Mutating a minibinder against a Flavobacterium DUF1493 family protein

The target was a DUF1493 family protein from Flavobacterium, or possibly one domain of it. Its binding site spanned a loop and the helical surface beside it, and the binder was a helical miniprotein of 70 residues.

Target sequence: MPLSLGLRDEENERINNQLKKLISLVFVPDGWSDTTADEDLSQIGLSLGKLKGITPDELNNHLKDTGLDWANIELFADFMAELSQKQEFENLKPKAVSLYSFIQMGSKMFSFDITSKIARLKQ

Starting binder: SEQLKLLIDGFAEYMANATRDLEQLIREAREARGDREKLREIRRAIISLLNNVGPSTRDYLRKKRELEAQ

In silico complex, binder last:
């Protein structure tokens, strides 16, 4: 019985932990593999290949439709921003910028941290 | 000073968007006259928007003072 458009608090907490783990793997040179990343991404219906091909609007809608809260959507944007530093994932940069903007518009909250993250990516 | 300009311009855009959202909600409320459930939803959205603007303004002013002191 769908009582809301979002995931329950406990499901968002689990996804939060998974995203923090995924982000930490981007920083560990020997800990990253496409297979490991794809396994974690599959938990939210995504993959590295899908991320390369998806449009910004499709990604924004996908994450919202999956039911991630705004904190988790920001973590996902952080993951994409870090991944975009790798040459093969450079096309994720504008998608991360779009996702950050999507958070501010949708949450109706001002965040200088997000504003700063966008500015840093556009440098 | 680049951070200060970024902060001021970012908050100005936030306030413009919040104002536009409020104006849209007021229009929707006017058009939903007689629909109690829709009006209740719109009222909750307006309250949520206004509850976000206050803390956002307070945090903006605090950050602005911090950057000006640098």
């Amino acid at each position: 019985m769908p009582l809301s458009l979002g995931l329950r608090d406990e499901e968002n907490e689990r996804i939060n932990n998974q995203l923090k783990k995924l982000i930490s793997l981007v920083f560990v040179p020997d800990g990253w593999s496409d297979t490991t990343a794809d396994e974690d991404l599959s938990q939210i219906g995504l993959s590295l290949g899908k991320l390369k091909g998806i449009t910004p609007d499709e990604l924004n809608n996908h994450l919202k439709d999956t039911g991630l809260d705004w904190a988790n959507i920001e973590l996902f944007a952080d993951f994409m921003a870090e991944l975009s530093q790798k040459q093969e994932f450079e096309n994720l940069k504008p998608k991360a910028v779009s996702l950050y903007s999507f958070i501010q518009m949708g949450s109706k909250m001002f965040s200088f941290d997000i504003t700063s993250k966008i500015a840093r990516l556009k440098q | 000073s680049e951070q200060l300009k970024l902060l001021i311009d970012g908050f100005a855009e936030y306030m413009a968007n919040a104002t536009r959202d409020l104006e849209q909600l007021i229009r929707e409320a006017r058009e939903a006259r007689g629909d109690r459930e829709k009006l209740r939803e719109i009222r909750r959205a307006i309250i949520s928007l206004l509850n976000n603007v206050g803390p956002s303004t307070r945090d903006y002013l605090r950050k602005k003072r911090e950057l000006e002191a640098q």

All structures and outcomes described here were computed, not measured in the laboratory.

At the start, binder L7, F11, Y14 and Y60 gathered around target F110, while binder L6, L7 and K63 met target F112. Binder D21 formed a salt bridge with target K108, and binder Y14, N52 and S56 made hydrogen bonds to the target backbone. Each trial mutated the running best binder and was compared with it, and only improvements were carried forward.

1. L7Y and N52P replaced a first-helix leucine touching target F110 and F112, and a second-helix asparagine that touched target M109 and hydrogen-bonded to the S107 backbone. The pair was expected to reduce affinity sharply. No reliable bound pose emerged. Proline may have distorted the helix as well as removing the hydrogen bond, but the two effects were not separated.

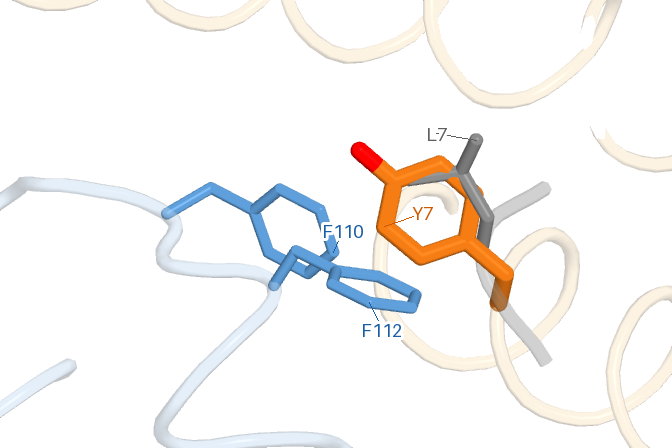
L7Y near target F110 and F112, with the old side chain gray, the new one orange and target residues blue. In every panel, a dashed line is a polar contact in that particular model; the text follows the consensus of the predictions, so the two can differ.

2. A18M lengthened a first-helix alanine that had no consistent contact with the target. This mutation was expected to enhance affinity and entered the running best. The methionine lay against target K108, probably covering the hydrocarbon stretch of the lysine that alanine was too short to reach.

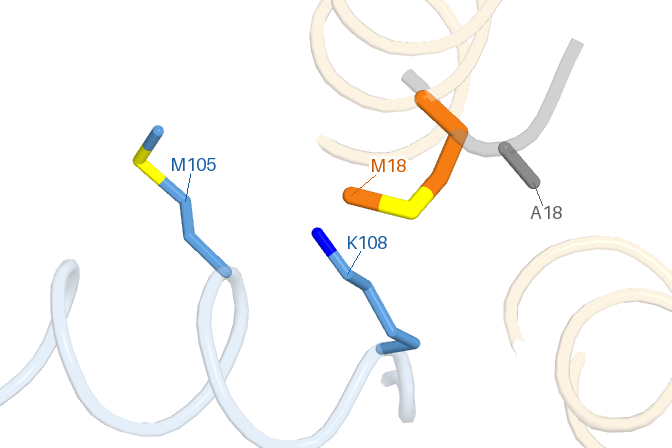
A18M near target M105 and K108.

3. L6F, L7T and F11L altered the first helix, where L6 touched target F112, T115, S116 and A119, L7 touched target F110 and F112, and F11 touched target F110. A large reduction in affinity was expected. The variant could not be placed with confidence, perhaps because reshaping these side chains together spoiled the hydrophobic fit around the target's phenylalanines.

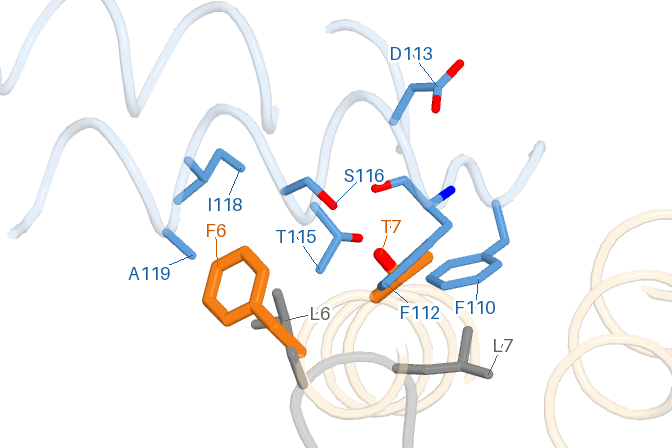
L6F and L7T, laid onto the earlier design's pose, near target F110, F112, T115 and A119.

4. L7Y, Y14W and S48I came next. Binder L7 touched target F110 and F112, Y14 lay along target K108, M109 and F110 with a hydrogen bond to the K108 backbone, and S48 had no regular partner. Together they were expected to enhance affinity, and all three were kept. W14 retained the tyrosine's packing partners, added target Q104 and M105, and hydrogen-bonded to the Q104 backbone instead. Y7 added target T115, binder L6 lost target F112 and T115, and I48 remained unengaged. The broader indole ring was a plausible source of the gain, though it was not tested alone. Tyrosine's acceptance at position 7 also cast more suspicion on the proline in trial 1.

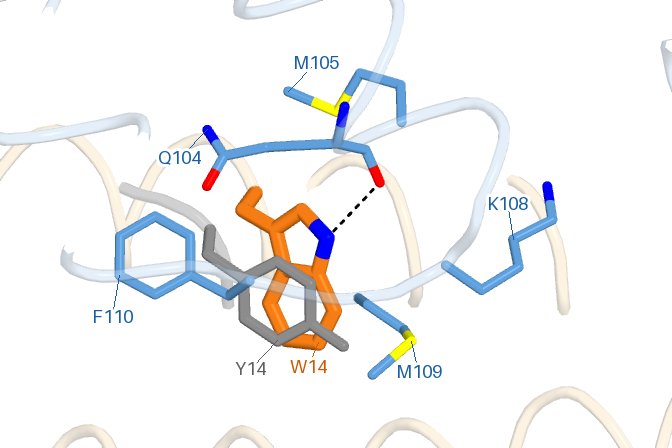
Y14W near target Q104, M105, K108, M109 and F110.

5. L6W and Y7M changed a leucine resting on target A119 and a tyrosine touching target F110, F112 and T115. They were expected to reduce affinity. W6 gained no partner for its extra bulk, and M7 held both phenylalanines but lost target T115. A flexible chain may have suited those rings less well than tyrosine, or the tryptophan may have fitted poorly.

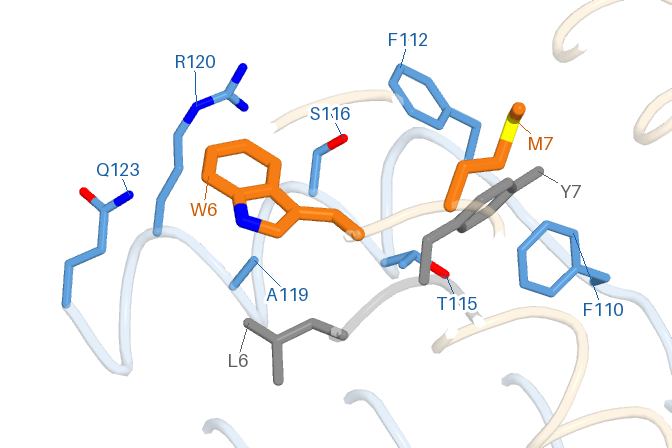
Y7M and L6W near target F110, F112, T115 and A119.

6. G10A added a methyl group to a first-helix glycine that only grazed target F110. Expected affinity stayed about the same, so the running best stood. A10 settled against target F110 while binder L6 lost target A119, changes that may have offset each other.

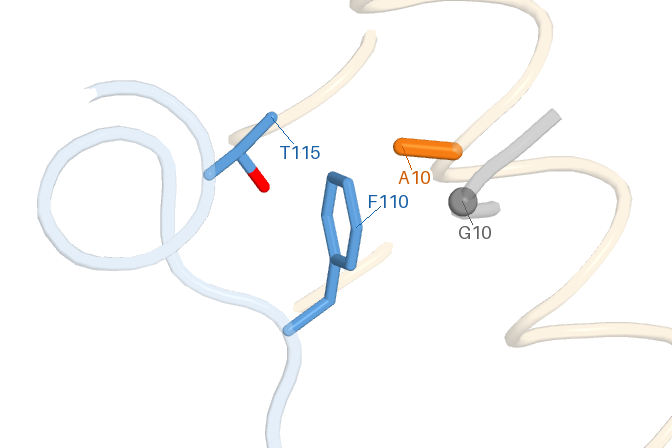
G10A near target F110 and T115.

7. G10A returned alongside N52G; the old G10 grazed target F110, and N52 by now rested on target K108. This combination was expected to enhance affinity and became the running best. Again A10 met target F110 and L6 lost target A119, while G52 merely brushed target K108 and M109. Since G10A alone had been neutral, the gain pointed to N52G, by itself or in concert with A10. Removing the side chain may have let the target loop sit more comfortably against the second helix.

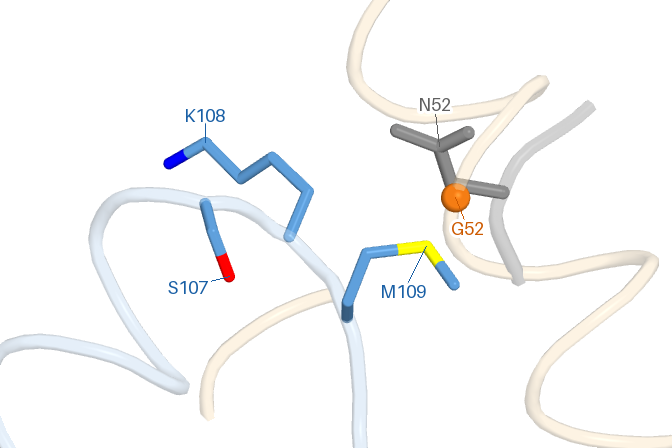
N52G near target S107, K108 and M109.

8. D59N removed the charge from a second-helix residue with no lasting target contact. It was expected to leave affinity essentially unchanged. The asparagine found no partner either, suggesting that this charge mattered little to the interface.

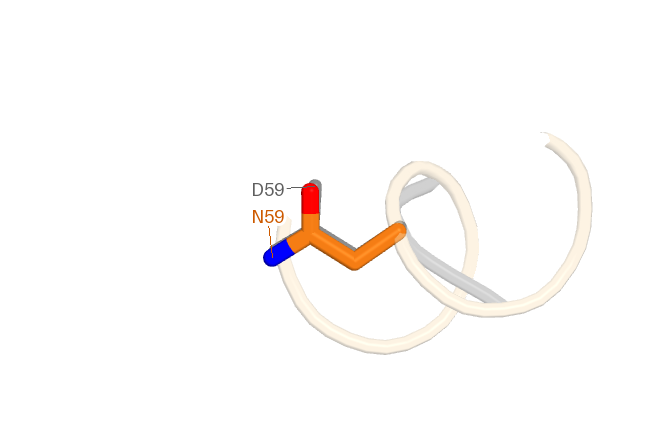
D59N, with no target residue close enough to be drawn.

9. Y7D, N17L and D21G replaced the tyrosine on target F110 and F112, an asparagine on target M105, and the aspartate paired with target K108. The set was expected to reduce affinity greatly. D7 lost target F110 and the salt bridge vanished. L17 still met target M105 but binder W14 no longer did, and binder Y60 gained target F112. Placing a charge beside aromatic rings and removing one beside a lysine were both likely costs.

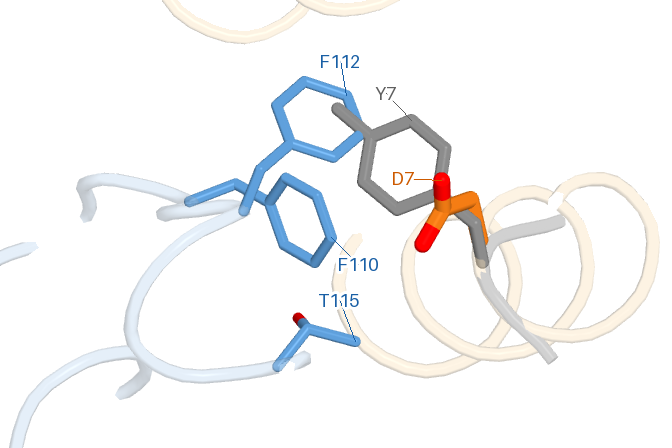
Y7D near target F110, F112 and T115.

10. G52Q put a side chain back where glycine lightly brushed target K108 and M109. A reduction in affinity was expected, even though the glutamine made fuller contact with both residues. As in trial 7, the target loop appeared to prefer room here: more contact need not mean a better fit.

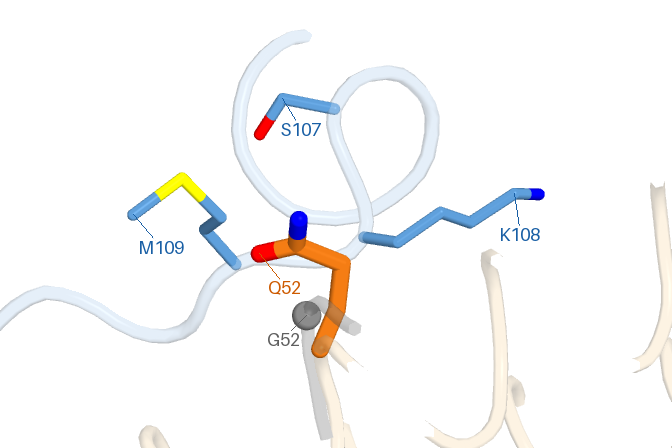
G52Q near target S107, K108 and M109.

11. A10L, W14T and G52T changed the alanine on target F110, the tryptophan spanning target Q104, M105 and K108 to F110, and the glycine skimming target K108 and M109. Expected affinity fell steeply. There was no trustworthy pose to inspect, but threonine probably could not replace the indole's broad surface, and the larger residues at 10 and 52 may have crowded the loop.

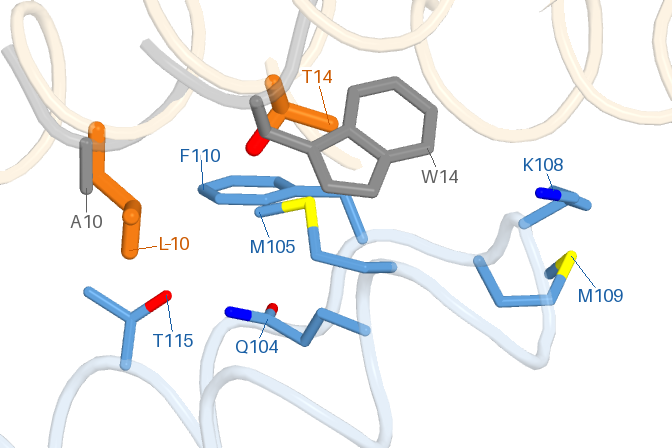
W14T and A10L, laid onto the earlier design's pose, near target Q104, M105, K108, M109 and F110.

12. R44L, L49Q and K63Y all lay in the second helix, where R44 had no regular partner, L49 grazed target K108 and K63 rested on target F112. They were expected to reduce affinity severely. L44 stayed unengaged, Y63 kept target F112, and Q49 packed against and hydrogen-bonded to target K108. Meanwhile, binder D21 lost its salt bridge and W14 lost target M105. The glutamine may have drawn the lysine from a better partner, although no mutation was isolated.

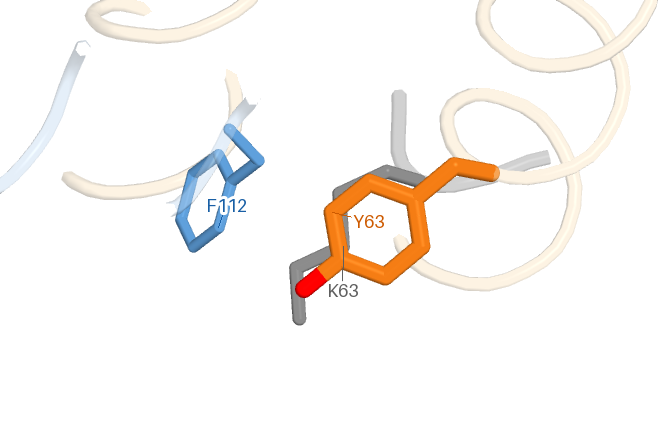
K63Y near target F112.

13. E2A, R44D and Y60F changed two residues without consistent target contacts and a tyrosine at the edge of target F110. Little change in affinity was expected. A2 and D44 found no partners and F60 still only skimmed the ring, suggesting that neither these charges nor the hydroxyl contributed much.

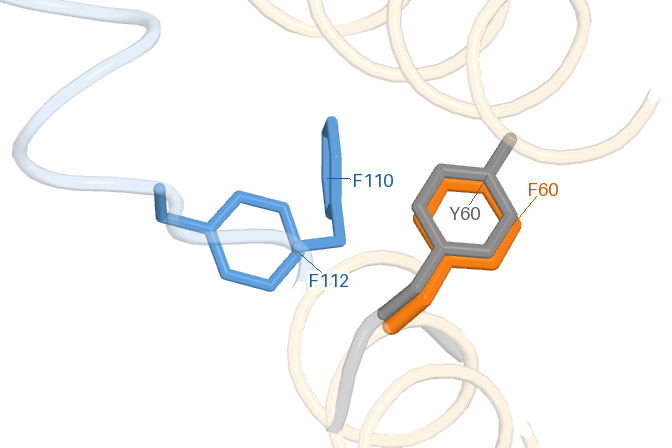
Y60F near target F110 and F112.

14. D21I and S56T replaced the salt-bridge partner of target K108 and a serine that touched target F110 and hydrogen-bonded to its backbone. The pair was expected to reduce affinity strongly, and the binding pose became uncertain. Isoleucine could not form the salt bridge, and threonine, despite keeping a hydroxyl, may have been too bulky so near the target backbone.

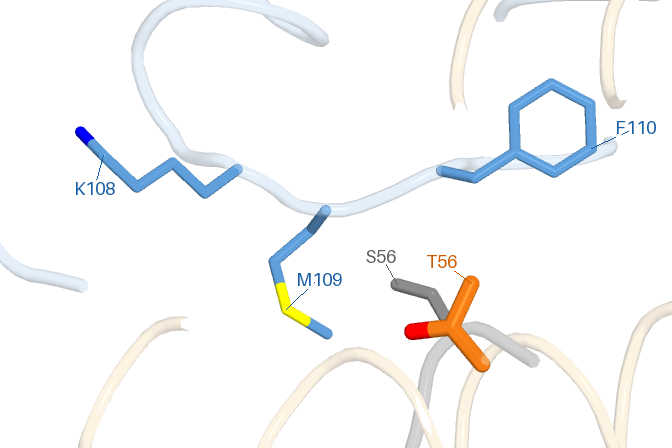
S56T near target K108, M109 and F110.

15. N17I exchanged the asparagine touching target M105 for a hydrophobic residue. Affinity was expected to remain much the same. The isoleucine kept that contact and added none, so greater hydrophobicity seemed to offer little here.

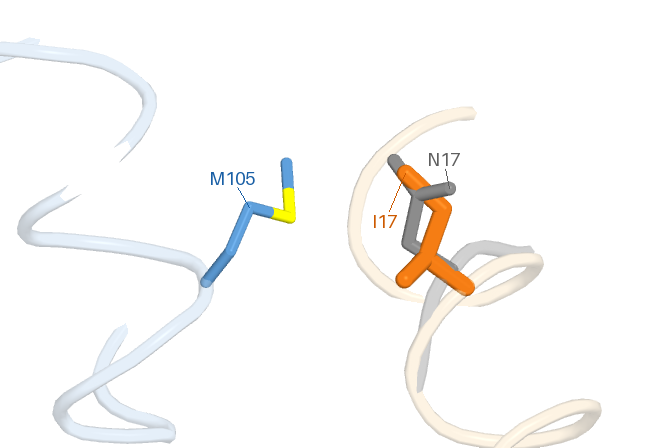
N17I near target M105.

16. M18Y and S56Y put tyrosines in place of the methionine on target M105 and K108 and the serine bonded to the backbone of target F110. The expected result was a large reduction in affinity, with no dependable pose. A ring at 56 probably could not fit where serine had, though M18Y may also have contributed.

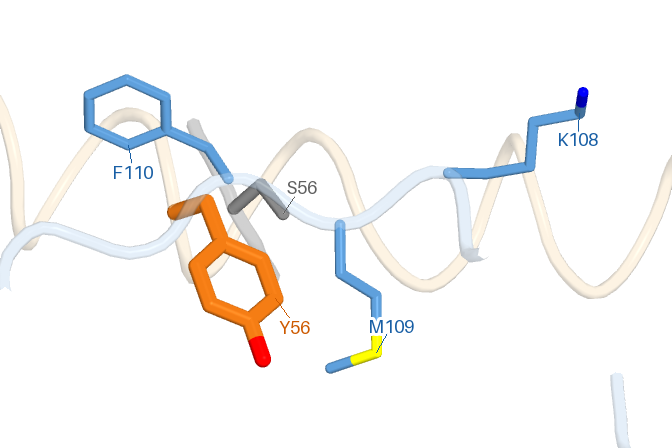
S56Y near target K108, M109 and F110.

The best design overall came from trial 7 and carried L7Y, G10A, Y14W, A18M, S48I and N52G. Its interface was modelled with confidence, and its expected affinity was far above that of the starting binder.

Final binder: SEQLKLYIDAFAEWMANMTRDLEQLIREAREARGDREKLREIRRAIIILLNGVGPSTRDYLRKKRELEAQ

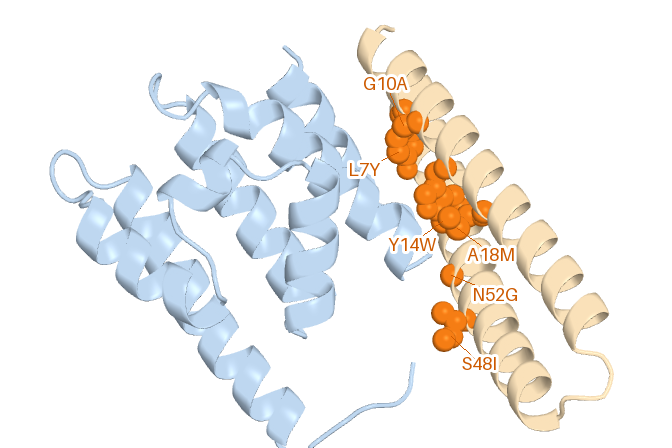
The final complex, with the target pale blue, the binder pale orange and side chains that differ from the start as orange spheres.

The predictions favored a largely nonpolar cradle for the target's phenylalanines, with binder Y7, A10 and F11 on target F110, and binder Y7 and K63 on target F112. They favored a broad aromatic at binder position 14, where tryptophan reached from the target loop to the Q104 backbone, and methionine at 18 against target M105 and K108. The best model also kept an acid at 21 for target K108, a small hydrogen-bonding serine at 56 for the target F110 backbone, and glycine at 52. Binder positions 2, 17, 59 and 60 tolerated some change. The predictions argued against larger side chains at 52 and, less certainly because the mutations came in groups, against a charge at 7, a small residue at 14, bulk at 56, or anything that broke the salt bridge to target K108.